Designing a minibinder against a virulence RhuM family protein

A tyrosine near the C-terminus of the target, a virulence RhuM family protein, offers a binder an aromatic ring, a hydroxyl and an accessible backbone. It belongs to a largely hydrophobic site of helices and strands, dotted with charged residues. All structures and outcomes here were computed, so they are predictions of binding and not measurements.

Target sequence: MTKEIISKNNKFLLYKSPDGEVKLDVYIYNENIWLTKKRIAELFGVEIPTINEHLKNIYDSAELNKNQTIRKFLIVQKEGTRDVKRNVDFYNLDAIISVGYRVNSSKATQFRIWGTKVLKEYIIEI

Starting binder sequence: DEERIALIAIAAVLAADAARRKGNKEEYFRAGRRYIRRAIRIVLNGGSEEEFREVFRELLERLE

Modelled complex:
């Protein structure tokens, strides 16, 4: 399946995690990073209902503004022999951090340890 | 380029985790926004790998 970019700044990514293969689709748009709920849940190692609960609390309390942190992007998904276009909600960096502030799981801790190691190895390689 | 964007996503998650662990959400929102946006600009503008590494070096020191 070919991943399509809705704008020239949108990109899909793949990465490996300690718990197996997790495919991370990341859009770069308007100098921001945008993820779906599914990708946020995968990154933090929690289930989507947990993400929904955190998002509801964030926006109900007016910690963040929906208009500034949520945007619909059109993605193309292959169903059989044809492509189907769907509008999907994506959440920007502020939303990602605010959700992460609320996440408390052992998988999130394992991801932090792994991710820190990845970044440190990248920084040292000169 | 996919490697750099994956590193940006990892950094965003680490910033969020630091905010949770240290209880200083405002500081880590600011740090995440500043460093992640710099990293994004480097990717979009074709900046050097050294510039990109320096952003994450600074970020990790801040998340410590």
């Amino acid at each position: 399946m070919t991943k399509e970019i809705i704008s020239k700044n949108n990109k899909f990514l793949l990465y490996k995690s300690p718990d197996g293969e997790v495919k991370l689709d990341v859009y770069i748009y308007n100098e921001n990073i945008w993820l779906t709920k599914k990708r946020i849940a995968e990154l933090f190692g929690v289930e989507i209902p947990t993400i929904n609960e955190h998002l509801k609390n964030i926006y109900d309390s007016a910690e963040l503004n929906k208009n500034q942190t949520i945007r619909k992007f059109l993605i193309v998904q292959k169903e059989g022999t044809r492509d189907v276009k769907r509008n999907v909600d994506f959440y920007n960096l502020d939303a990602i951090i605010s959700v992460g502030y609320r996440v408390n799981s052992s998988k999130a801790t394992q991801f932090r340890i792994w991710g820190t190691k990845v970044l440190k190895e990248y920084i040292i390689e000169i | 380029d996919e490697e750099r964007i994956a590193l940006i996503a990892i950094a965003a998650v680490l910033a969020a985790d630091a905010a949770r662990r240290k209880g200083n959400k405002e500081e880590y929102f600011r740090a995440g926004r500043r460093y992640i946006r710099r990293a994004i600009r480097i990717v979009l503008n074709g900046g050097s790998e050294e510039e990109f590494r320096e952003v994450f070096r600074e970020l990790l020191e801040r998340l410590e």

The 64-residue binder had three helices. Helix 1 laid I10, V13 and L14 against target residues including F44, F111 and L119. Helix 2 ran past the target's E63, D94 and I97, and helix 3 met that tyrosine, Y122. Each variant was built on the current lead, initially this design, and compared with it. Swaps came in groups, so individual effects could only be inferred.

The variant E2->L/R21->K/R53->W was predicted to bind far worse. Binder E2 had touched target L13, R21 had sat near the like-charged target R112, and R53 had hydrogen-bonded to the target backbone at Y122 and E125. Losing those bonds may have mattered, but no reliable bound structure emerged.

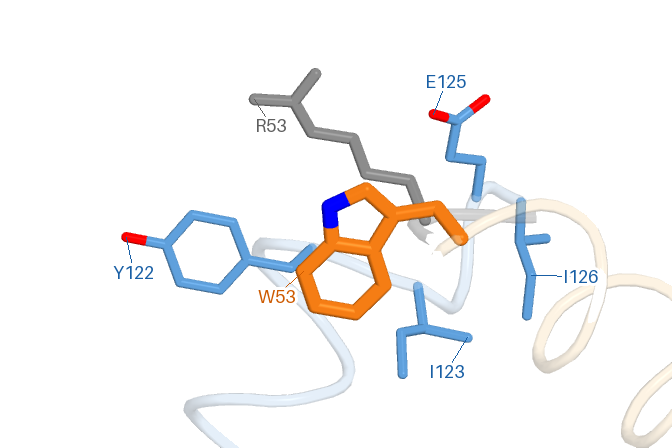
R53->W is shown near target Y122, I123 and E125, with the old side chain gray, the new one orange and target residues blue. Each close-up shows one of several predicted models, with close polar atoms joined by dashes; the text follows the consensus of the predictions, so the two can differ.

Swapping R20->M/K25->R/R53->Q was expected to reduce affinity. Methionine stayed against target Y101 but lost the hydrogen bond to the V103 backbone, and binder R25 lacked the lysine's salt bridge to target E63. Glutamine kept the backbone bond to target Y122 but not E125. These polar losses plausibly added up.

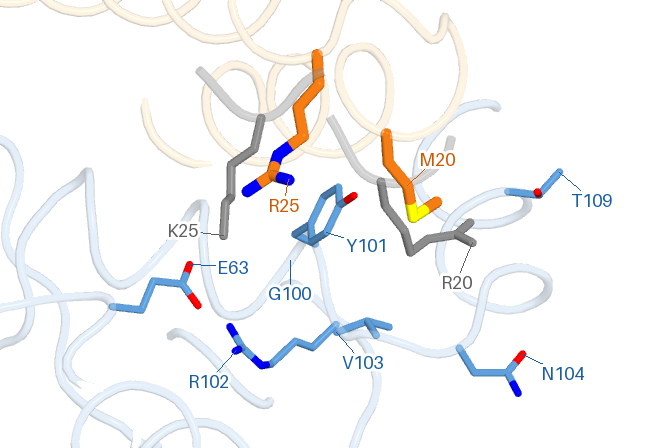
R20->M and K25->R appear with target E63, Y101 and V103.

E2->L/R20->T/I40->L was computed to be highly unfavorable. The original residues had met target L13, Y101 and V103 from helix 1, and I28, E31 and N32 from helix 2. The variant could not be placed with confidence, leaving the cause open.

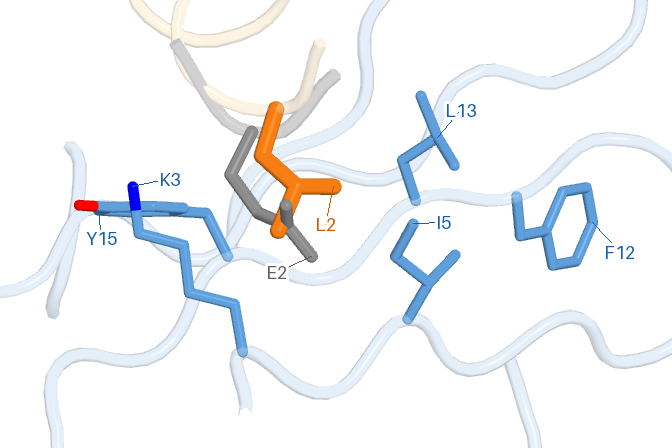
E2->L is drawn beside target F12, L13 and Y15.

F29->R/E49->D/F56->L was predicted to bind better and became the current lead. On helix 2, phenylalanine had rested on target I97 and S98. Arginine kept the I97 contact, hydrogen-bonded to S98, touched D94 and formed a salt bridge with E63, so its charge probably suited this acidic patch. On helix 3, D49 still only grazed target Y122, and L56 retained contact with Y122 and I123.

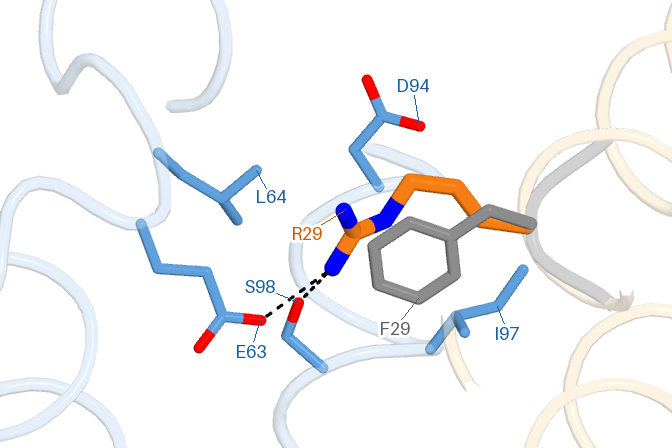
F29->R is shown among target E63, D94, I97 and S98.

The pair A16->G/R20->K, on helix 1, was expected to enhance affinity and was carried forward. Glycine gave up alanine's packing against target F44 and I97, while lysine stayed on target Y101 without the backbone bond to V103. Binder A15 and A19 gained contacts with target I97 and Y101, respectively. Perhaps removing a methyl group let the helix settle closer.

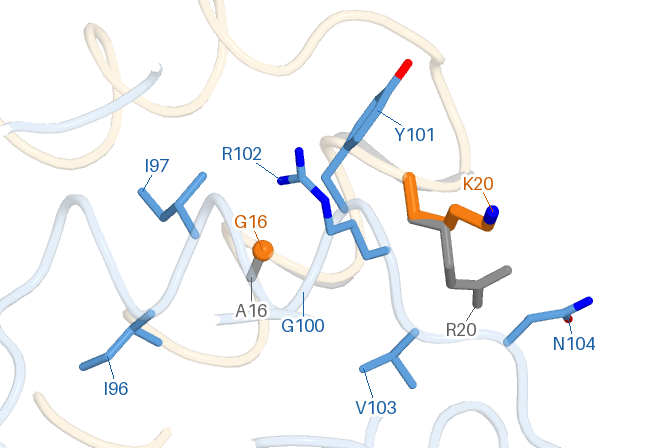
A16->G and R20->K appear beside target I97, G100, Y101 and V103.

With A9->W/A12->F/K20->V, predicted binding was much worse, and no dependable complex emerged. Binder A9 had lightly brushed the target's L24, V26, I33 and L35, and A12 its I33, L93, I96 and I97. The aromatic rings may have needed more room than existed, although replacing the lysine on target Y101 could also have contributed.

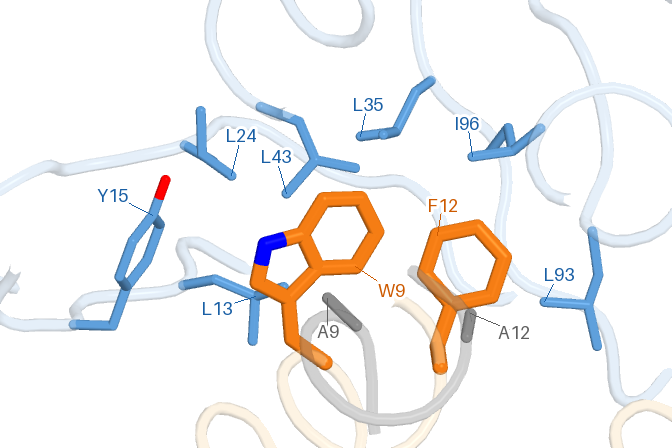
A9->W and A12->F are drawn with target L24, L35, L93 and I96.

K25->R/F52->L was predicted to be harmful. Arginine kept the salt bridge to target E63 and remained near the like-charged R102. Leucine still lay against target Y122, which gained a hydrogen bond from binder D49. The contacts did not explain the decline.

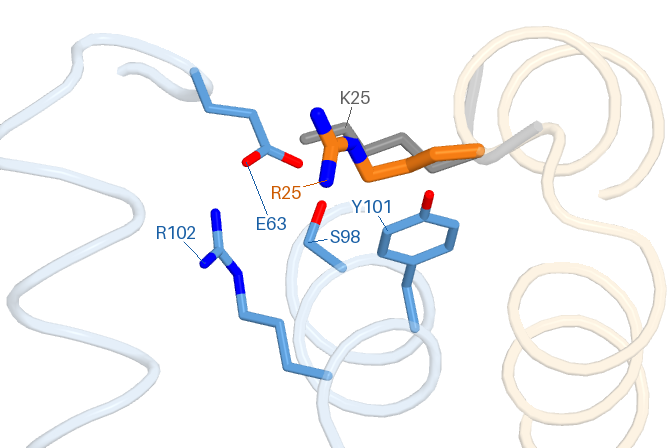
K25->R is shown near target E63, Y101 and R102.

I10->F/G16->S/R57->W was expected to reduce affinity sharply. Phenylalanine reached target Y15 and V118 but left G115, and binder L14 lost target F111. Serine put a side chain against target I97 and G100, while tryptophan kept the contact with target I123. Extra bulk beneath helix 1 may have disturbed its seating despite the added contacts.

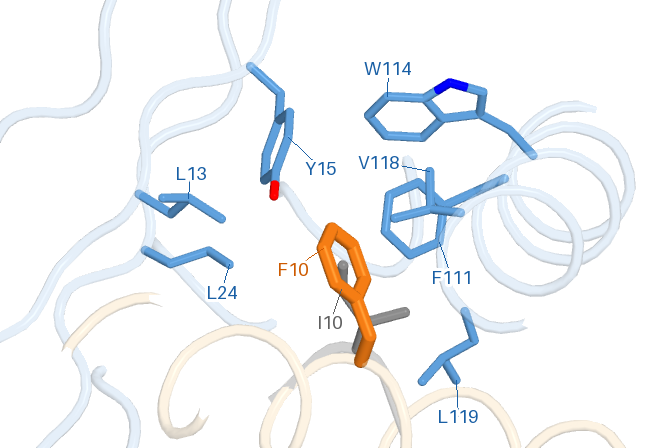
I10->F appears among target Y15, F111, W114, V118 and L119.

For A6->W/L7->V/L44->A, the computed effect was strongly unfavorable. Tryptophan extended from target Y15 to R39 and L43, and valine still met target L119 and Y122. Binder position 44 had no steady partner before or after. Crowding or valine's weaker helix preference was a possible cause, but the contacts gave no clear answer.

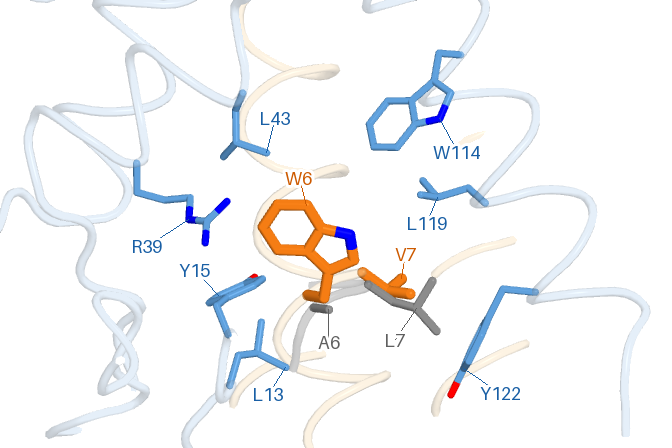
A6->W and L7->V are shown with target Y15, R39, L43, L119 and Y122.

D17->E/G32->A/F52->L was predicted to be helpful, giving a new current lead. Glutamate preserved the salt bridge to target R112. Alanine, which generally steadies a helix, pressed against target L93 and I97 where glycine had hardly reached. Nearby, binder R29 and R37 gained salt bridges to target D94 and E31, respectively. Leucine stayed on target Y122, and since that swap had also appeared in a rejected variant, its companions were likelier sources of the gain.

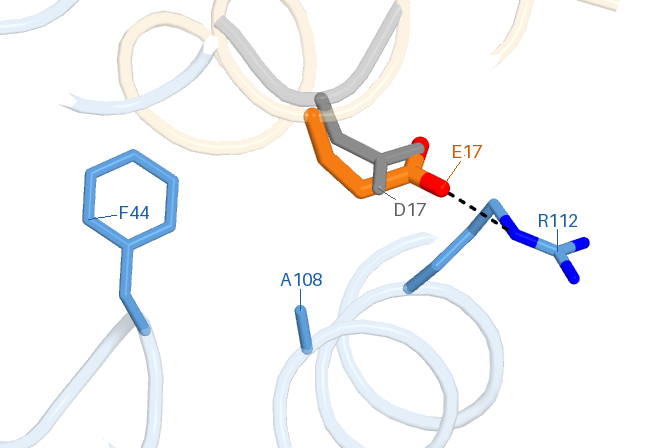
D17->E is drawn beside target F44, A108 and R112.

The combination L7->F/E17->F/L60->N was predicted to bind far worse. Binder F17 touched target F44, A108 and R112 but could not form the salt bridge. F7 traded target L119 for V118, and N60 left target T116, L119 and K120 for I123. Both the lost charge pair and the thinner packing around L119 probably counted.

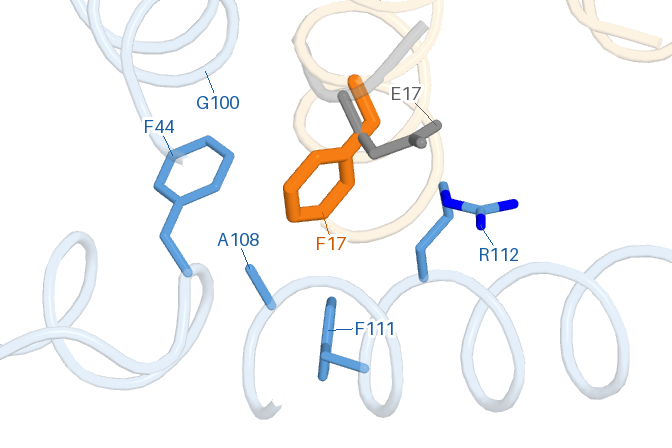
E17->F appears with target F44, A108 and R112.

A12->G/L14->T/L44->K was computed to be very unfavorable. Binder L14 had spanned target F111, R112, G115 and L119, whereas the smaller, polar threonine reached only R112. Glycine merely skimmed target I97, and lysine exchanged target I28 for E31. Loss of hydrophobic packing was a reasonable reading.

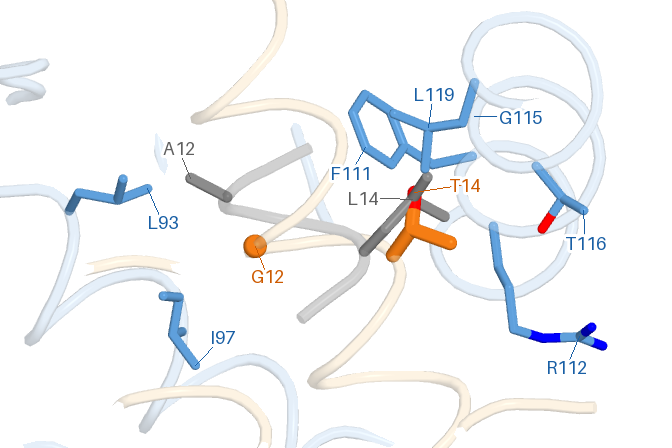
L14->T and A12->G are shown near target I97, F111, R112 and L119.

Swapping A19->L/D49->E was expected to reduce affinity greatly. Leucine made fuller contact with target I97 and Y101, but binder K25 lost its salt bridge to target E63. Glutamate also lacked aspartate's hydrogen bond to target Y122. Because an earlier lead had carried E49, crowding by leucine was a suspect, though neither swap was isolated.

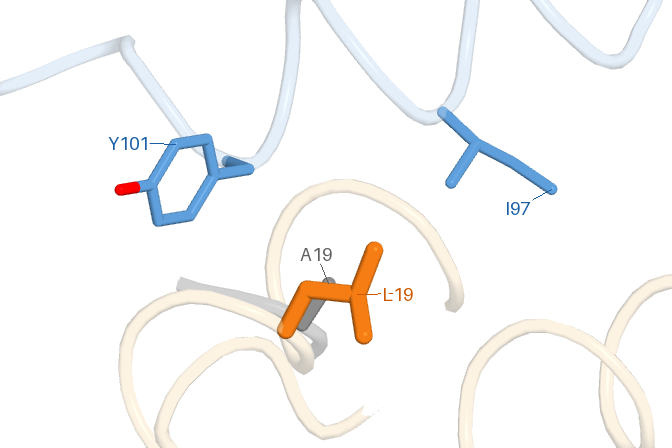
A19->L is drawn against target I97 and Y101.

On helix 2, I36->D/R37->K was predicted to be severely harmful, and its binding geometry was uncertain. Isoleucine had covered target L93, and arginine had paired with target E31. Lysine could in principle keep that pairing, so a carboxylate facing leucine seemed the likelier problem.

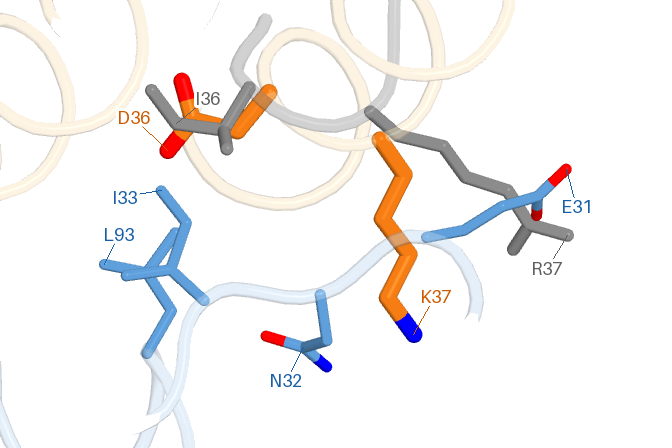
I36->D and R37->K appear near target E31, I33 and L93.

I8->N/A11->P/V13->M was predicted to bind much worse, with no trustworthy placement. Binder I8 had contacted target I33, A11 had grazed target L119, and V13 had nestled against target L43, F44 and F111. Proline may have distorted helix 1, while the other swaps brought polarity or length to hydrophobic contacts.

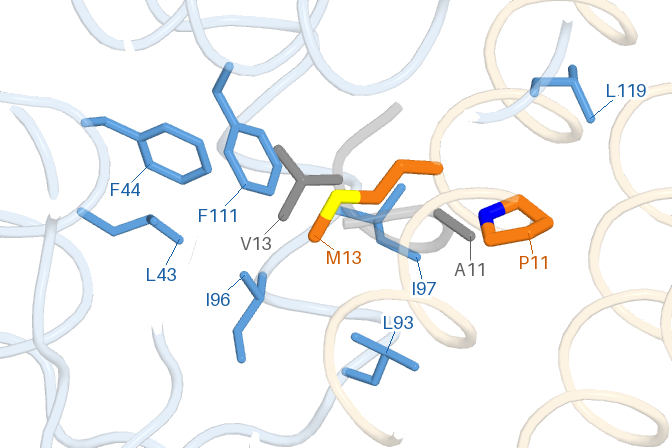
V13->M and A11->P are shown with target L43, F44, F111 and L119.

I5->V/L14->A/A32->E was computed to be deeply unfavorable and yielded no credible bound arrangement. It shortened side chains that had met target V26, I28, F111 and L119, and put a charge where alanine had faced target L93 and I97. Any of these changes could have been responsible.

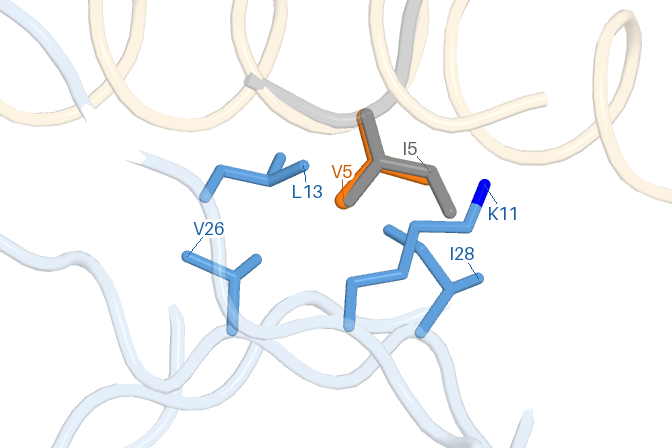
I5->V is drawn beside target L13, V26 and I28.

The best design overall carried A16->G/D17->E/R20->K/F29->R/G32->A/E49->D/F52->L/F56->L. It was predicted to bind far better than the start, with a confidently modelled interface.

Final binder sequence: DEERIALIAIAAVLAGEAAKRKGNKEEYRRAARRYIRRAIRIVLNGGSDEELREVLRELLERLE

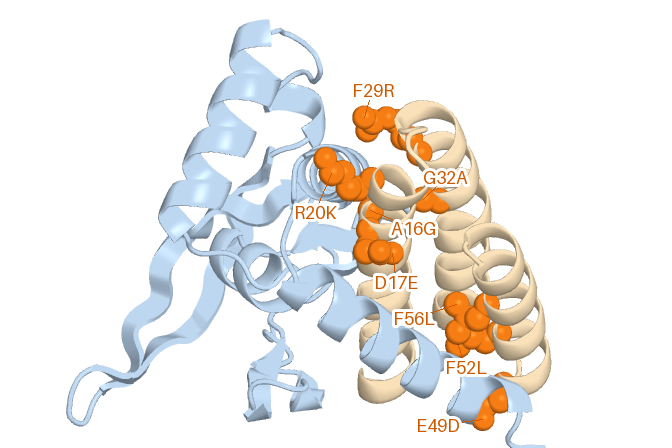
The final complex is shown with the target pale blue, the binder pale orange and side chains that differ from the start as orange spheres.

The predictions favored a hydrophobic face on binder helix 1: I5 and I8 against the target's V26, I28 and I33, and L7, I10, V13 and L14 across its F44, F111 and L119 region. Small residues at binder positions 6, 9, 12, 16 and 19 appeared to let that face fit. Binder A32 and I36 covered target L93, while leucines at binder positions 52, 56 and 60 lined the target helix bearing Y122.

Around this core, the favored design matched charges, pairing binder E17 with target R112, binder K25, R29 and R33 with the target's E63 and D94 patch, and binder R37 and R41 with target E31. Binder D49 and R53 hydrogen-bonded to target Y122. Although no swap was tested alone, the predictions argued against bulky residues or proline along the contact face of helix 1, shrinking binder L14, removing its neighboring salt bridge to target R112, and placing acids at binder positions 32 or 36.